# Fitting a nanobody to the helices of Gp197

The surface this nanobody covers on Gp197, a Wphvirus protein, is formed by helical stretches that mix nonpolar and charged side chains. Every structure and outcome here is computed by a prediction model, so read each as a plausible guess rather than a measurement.

Target sequence: MSIRTNSQKAIQDACDVVSELIRIEQHVKDAKHLINTYVDDINTPKYDGIMQSLEKALIKIDRLGDKL

Starting nanobody: QWQLVESGGGLVQAGGSLRLSCTASGFTYSINRMGWYRQTAGNEREWVALIWEGGFAIYADSVKGRFTISRDNAKNTVYLQMNSLKPEDTAVYYCTASVVDPDERYITYWGQGTPVTVSS

A model of the two together, with the target as the first chain:
């Protein structure tokens, strides 16, 4: 019977967390799509602010994979 | 002009293997993440396997232990080795590449898809 090391458990936990973050990433992409489908005036500070926040979230999710 | 060129799909019997390839060209910036999604009839696309530039990879539960993703950064090519194939793996497989441009925009590019059919 083999015993998992703390390092092996940490790697598996990181994979599980990143897998859950990919589900969150899809929700963010869906939100962007809905905004672009239903918002007619894209030349407003509100639209720019919302889209910038969603982009930052997508970038942060992507960069987590680079750190592992 | 960017391109994602997929190959390796086709018809295979259950228990068989296929190797998908996707080569990225014409990208100005490094590709942070490459991967594969698949889509069955009447359903949304779902991720299958994703790999980051440094080699960290994740797999959907349904393919763990059977599929292996790998990446050759010098060729900007991602591979999906699909072993022990099941009829449930029948789908159109899409290559993806994700980049962050200098304007801090996150962009995901999609290939045209390559059909995979697994017969019983």

Numbering runs sequentially along each chain, not by an antibody scheme. Mutations are always in the nanobody, and each variant is built from and compared with the best design so far, called the template.

## CDR1 and CDR3 at the helical face

In CDR1, R33 forms salt bridges with target E25 and D62, close to the like charge of target K29. Would R33V disrupt binding?

Result: Yes, predicted binding is weaker. The variant has no reliable placement on the target. Valine is short and uncharged, so losing the salt bridges probably outweighs any relief from repulsion.

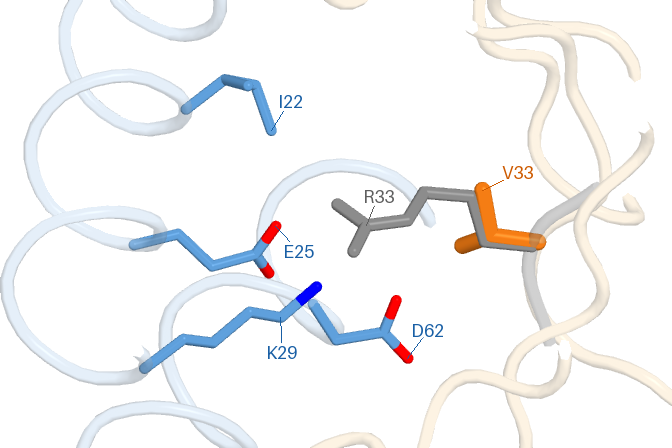
R33V is overlaid on the template's pose beside target I22, E25, K29 and D62, with the old side chain gray, the new one orange and target residues blue. The close-ups each come from a single predicted structure, whose polar contacts are dashed; the description keeps to bonds found in a majority of the models.

In CDR3, Y106 rests against target L58 and D62 and hydrogen-bonds to target E25, while its backbone bonds to target E55. Would you expect the Y106R variant to bind less well than the template?

Result: Yes, weaker binding is expected. No convincing bound arrangement emerges. Despite the acids nearby, arginine may be a poor partner for the nonpolar target L58.

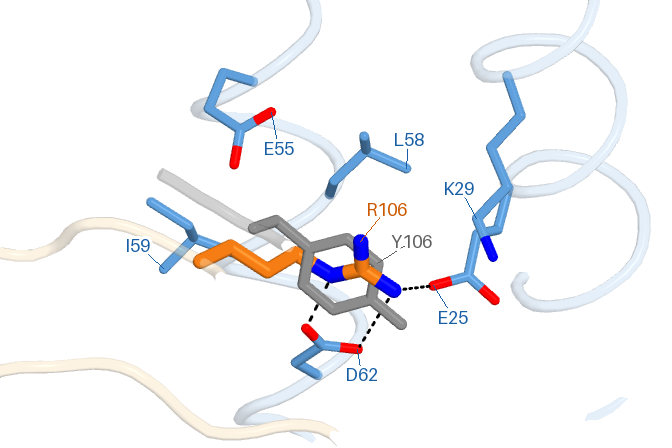
Y106R is shown with target E25, K29, E55, L58 and D62.

Y106K puts a flexible, amine-tipped chain in place of the same ring over target L58 and D62. Would this variant improve our hit?

Result: No, it is a predicted setback. Its position on the target is uncertain. Like arginine, lysine may pack poorly here or be repelled by target K29.

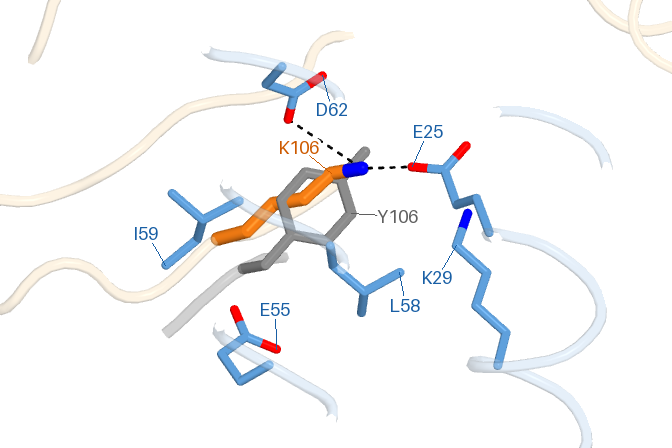
Y106K is shown with target E25, K29, E55, L58 and D62.

## The loops around target D66

Neither G54 in CDR2 nor D103 in CDR3 keeps in consistent contact with the target. Would G54R/D103R disrupt binding?

Result: No, it enhances predicted binding, and this variant becomes the template. R54 hydrogen-bonds to the backbone of target D66, while R103 finds no lasting partner. The new bond may help, as may a more positive charge facing an acidic surface, but neither mutation can be credited alone.

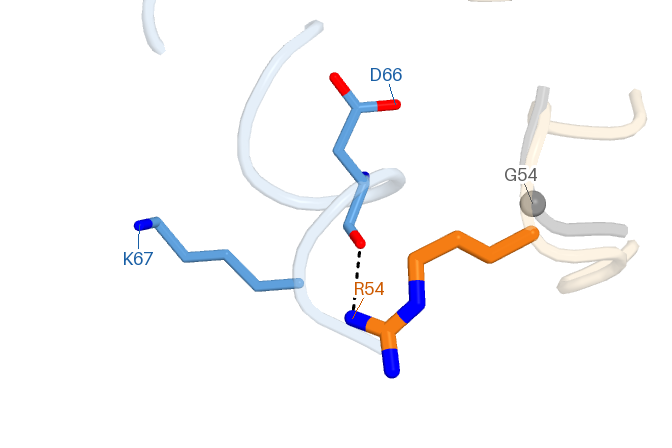
G54R is shown with target D66 and K67.

N32 in CDR1 hydrogen-bonds to target D66. Would the N32Y variant be expected to bind less well than the template?

Result: Yes, much weaker binding is predicted. The nanobody cannot be placed with confidence. A bulky, rigid ring may be unable to fit where the small amide makes its bond.

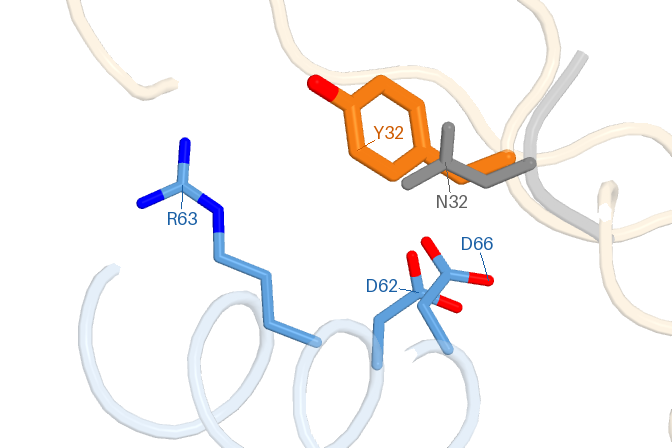
N32Y is shown with target D62, R63 and D66.

W52 in CDR2 lies against target V18, I22, G65 and D66 and hydrogen-bonds to the backbone of target D62. Would swapping the template for the W52Y variant improve our hit?

Result: No, the prediction is a large setback. No dependable complex emerges. Tyrosine is aromatic too, but probably cannot reproduce the indole's combination of a broad face and a well-placed NH donor.

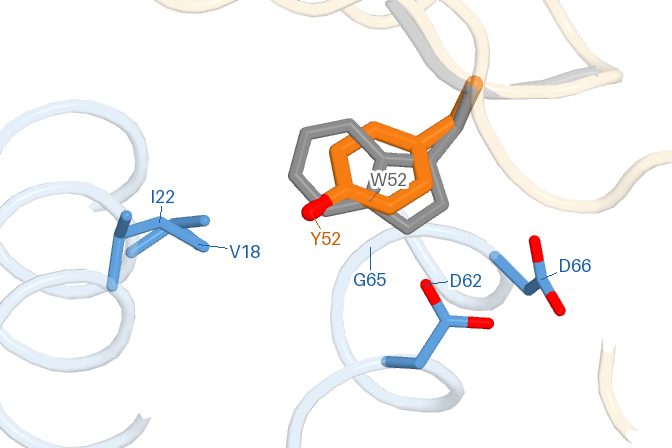
W52Y is overlaid on the template's pose beside target V18, I22, D62, G65 and D66.

## Along the target's nonpolar side chains

Y106G removes the side chain that covers target L58 and D62 and reaches target E25. Would it disrupt binding?

Result: Yes, modelled binding is weaker. The bound arrangement is unresolved. Glycine offers almost no packing surface and may also make CDR3 more flexible.

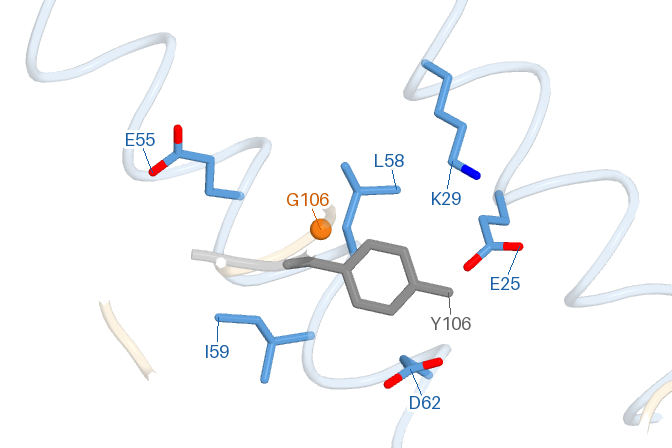
Y106G is shown with target E25, E55, L58, I59 and D62.

N32D/V100A changes both the amide that bonds to target D66 and the CDR3 valine that touches target I59. Should we expect this variant to bind less well?

Result: Yes, far weaker binding is expected. There is no trustworthy pose to inspect. D32 may repel target D62 and D66, and A100 offers less nonpolar surface, but their effects cannot be separated.

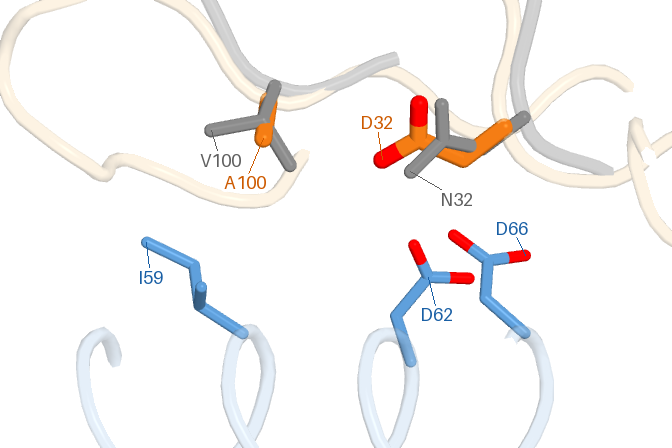
N32D/V100A is shown with target I59, D62 and D66.

F56 in CDR2 nestles against target C15, V18 and L68. Would F56Y, which adds a hydroxyl to its ring, give us a better hit?

Result: No, it is computed to be a large setback. The variant settles into no clear binding position. The hydroxyl may crowd this nonpolar patch, or give up water without finding another hydrogen-bond partner.

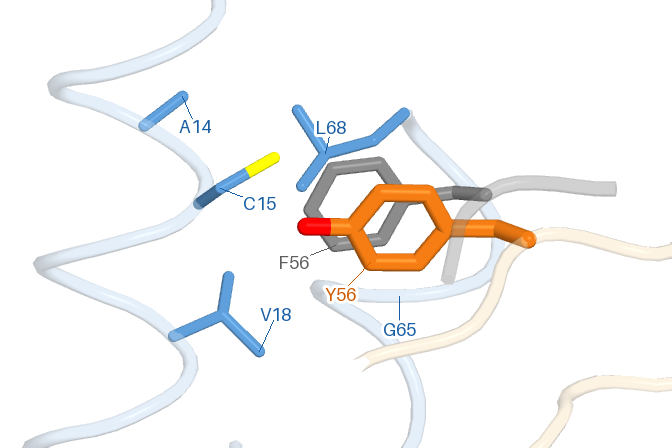
F56Y is shown with target A14, C15, V18, G65 and L68.

F56Y/Y106M alters the ring beside target C15, V18 and L68 together with the one over target L58 and D62. Would the pair disrupt binding?

Result: Yes, predicted binding is severely disrupted. Again the placement is uncertain. F56Y does similar damage alone, so methionine offers no evident rescue, and its own effect remains unknown.

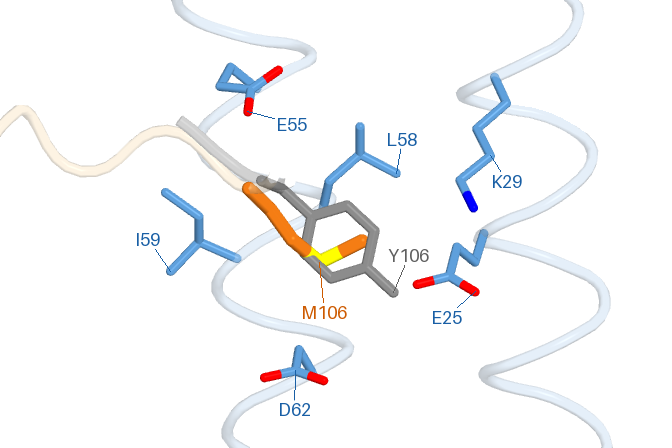
Y106M is shown with target E25, E55, L58, I59 and D62.

Y106L puts a branched hydrocarbon where tyrosine touches target L58 and D62 and bonds to target E25. Would this variant be expected to bind less well than the template?

Result: No, comparable binding is predicted, and the template stays. L106 keeps the packing and the backbone bond to target E55. The bond to target E25 disappears, as does the one from nanobody R54 to target D66. Set beside arginine, lysine and glycine, leucine suggests that uncharged bulk matters more here than a hydroxyl.

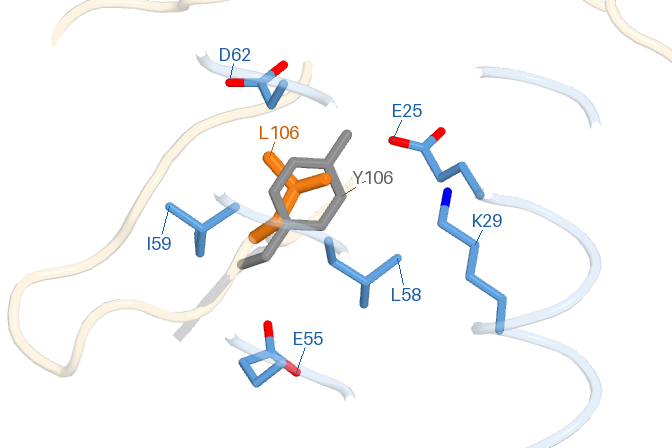
Y106L is shown with target E25, E55, L58, I59 and D62.

## CDR1 and CDR2 over target D62 and D66

N32R replaces the amide that hydrogen-bonds to target D66 with a long, positive side chain. Would adopting this variant improve our hit?

Result: Yes, it is a predicted improvement and becomes the template. R32 forms salt bridges with target D62 and D66, which apparently outweigh the nearby positive charge of target R63. Its charge and flexible reach may supply what tyrosine lacks here. Meanwhile, nanobody Y106 shifts its hydrogen bond from target E25 to D62 and gains contact with target I59.

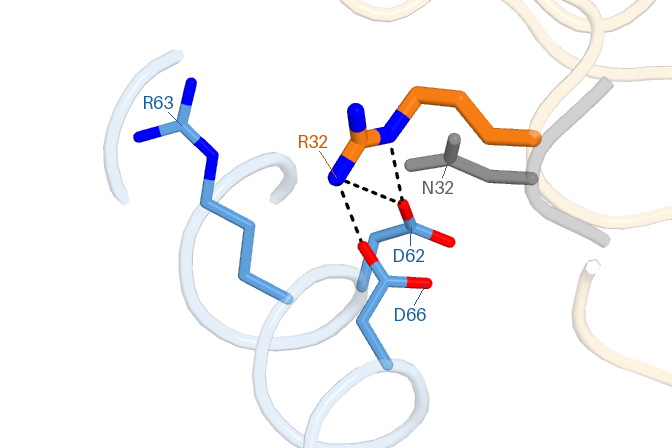
N32R is shown with target D62, R63 and D66.

R32 now pairs with target D62 and D66, while E104 in CDR3 only grazes target E55 and I59. Would R32N/E104G disrupt binding?

Result: Yes, modelled binding falls sharply. N32 hydrogen-bonds to target D62, but the salt bridges are gone, and nanobody Y106 loses its bond to that same aspartate. G104 still only brushes the target. Undoing a helpful mutation probably explains some of the drop, and glycine may add to it by loosening CDR3.

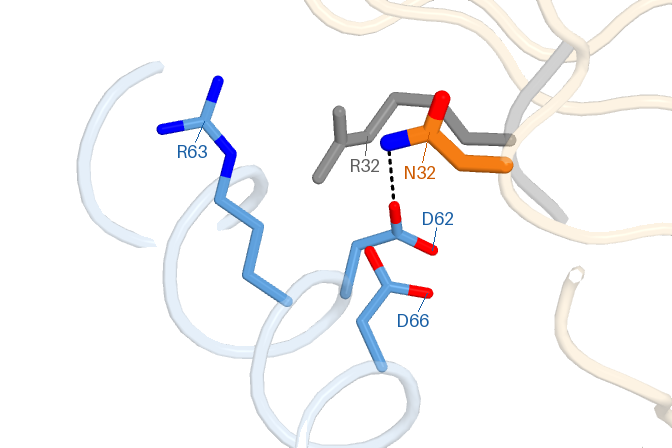
R32N is shown with target D62, R63 and D66.

W52 spans target V18, I22, G65 and D66 and bonds to both the backbone and side chain of target D62. In CDR3, R105 leans on target E55. Would you expect the W52H/R105H variant to bind less well?

Result: Yes, much weaker binding is expected. No credible bound structure emerges. Histidine probably fills too little of the tryptophan's space, though R105H may share the blame.

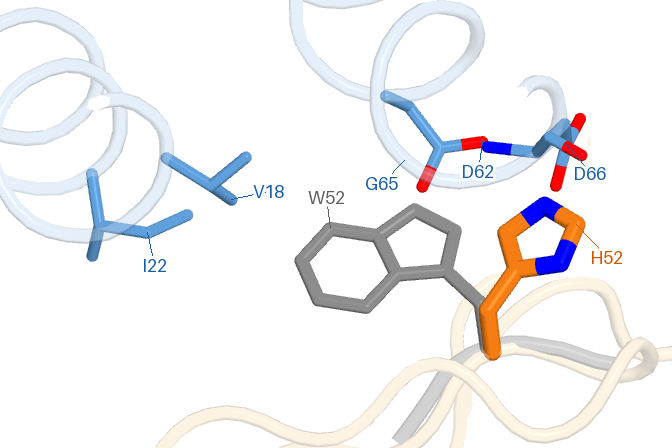
W52H is overlaid on the template's pose beside target V18, I22, D62, G65 and D66.

E53 in CDR2 has no persistent partner on the target. Would reversing its charge with E53R improve our hit?

Result: Yes, an improvement is predicted, and this variant becomes the template. R53 forms a salt bridge with target D66, and nanobody F56 gains contact with target A14. Removing a negative charge near the target's aspartates plausibly adds to the benefit of the bridge.

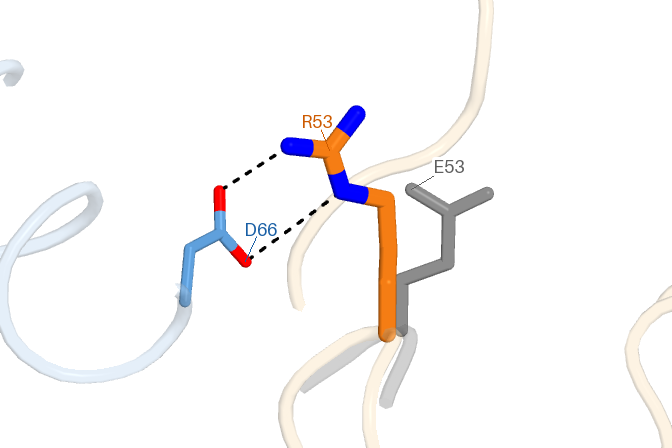
E53R is shown with target D66.

W52 now covers target V18, I22, D62, G65 and D66 and retains its hydrogen bonds to target D62. Would W52F disrupt binding?

Result: Yes, computed binding weakens. F52 still touches target V18, D62 and G65, but loses the hydrogen bonds and its contact with target I22 and D66. Nanobody I58 picks up target I22, apparently without making up the difference. As with tyrosine, a smaller ring seems unable to do the indole's whole job.

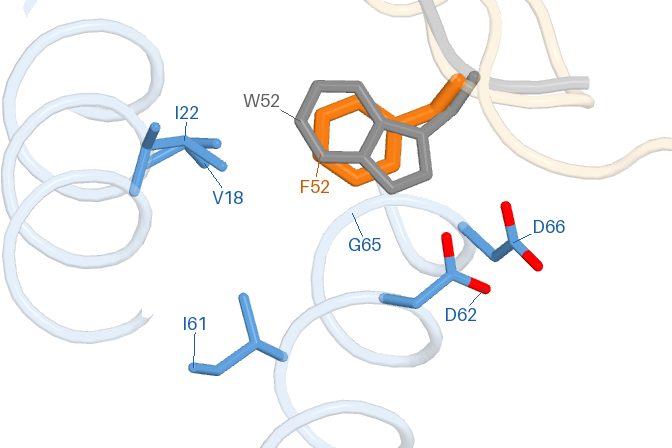
W52F is shown with target V18, I22, I61, D62, G65 and D66.

## The whole interface

The best design carries N32R/E53R/G54R/D103R. It is predicted to bind far better than the starting nanobody, although confidence in its modelled interface is only moderate.

Final nanobody: QWQLVESGGGLVQAGGSLRLSCTASGFTYSIRRMGWYRQTAGNEREWVALIWRRGFAIYADSVKGRFTISRDNAKNTVYLQMNSLKPEDTAVYYCTASVVDPRERYITYWGQGTPVTVSS

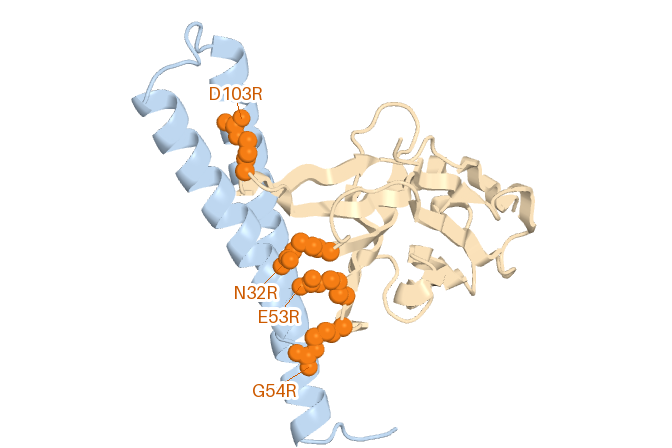
The final complex shows the target in pale blue and the nanobody in pale orange, with the N32R/E53R/G54R/D103R side chains as orange spheres.

The predictions favor nonpolar packing bordered by positive charge. On the nanobody, they prefer tryptophan at 52, spanning the helices and bonding to target D62, and phenylalanine at 56, against target A14, C15, V18 and L68. Position 106 suits a bulky, uncharged residue such as tyrosine or leucine. Nanobody W47, L50, I58 and V100 add packing, and framework K64 pairs with target D16, though none is tested alone.

For the acidic patch of target E25, D62 and D66, the predictions favor arginine at nanobody positions 32, 33 and 53. The arginines at 54 and 103 are supported only as a pair, and neither is among the final contacts. The changes the predictions argue against are a smaller ring at 52, a hydroxyl at 56, tyrosine at 32, loss of the salt bridges at 33, and glycine or a positive side chain at 106.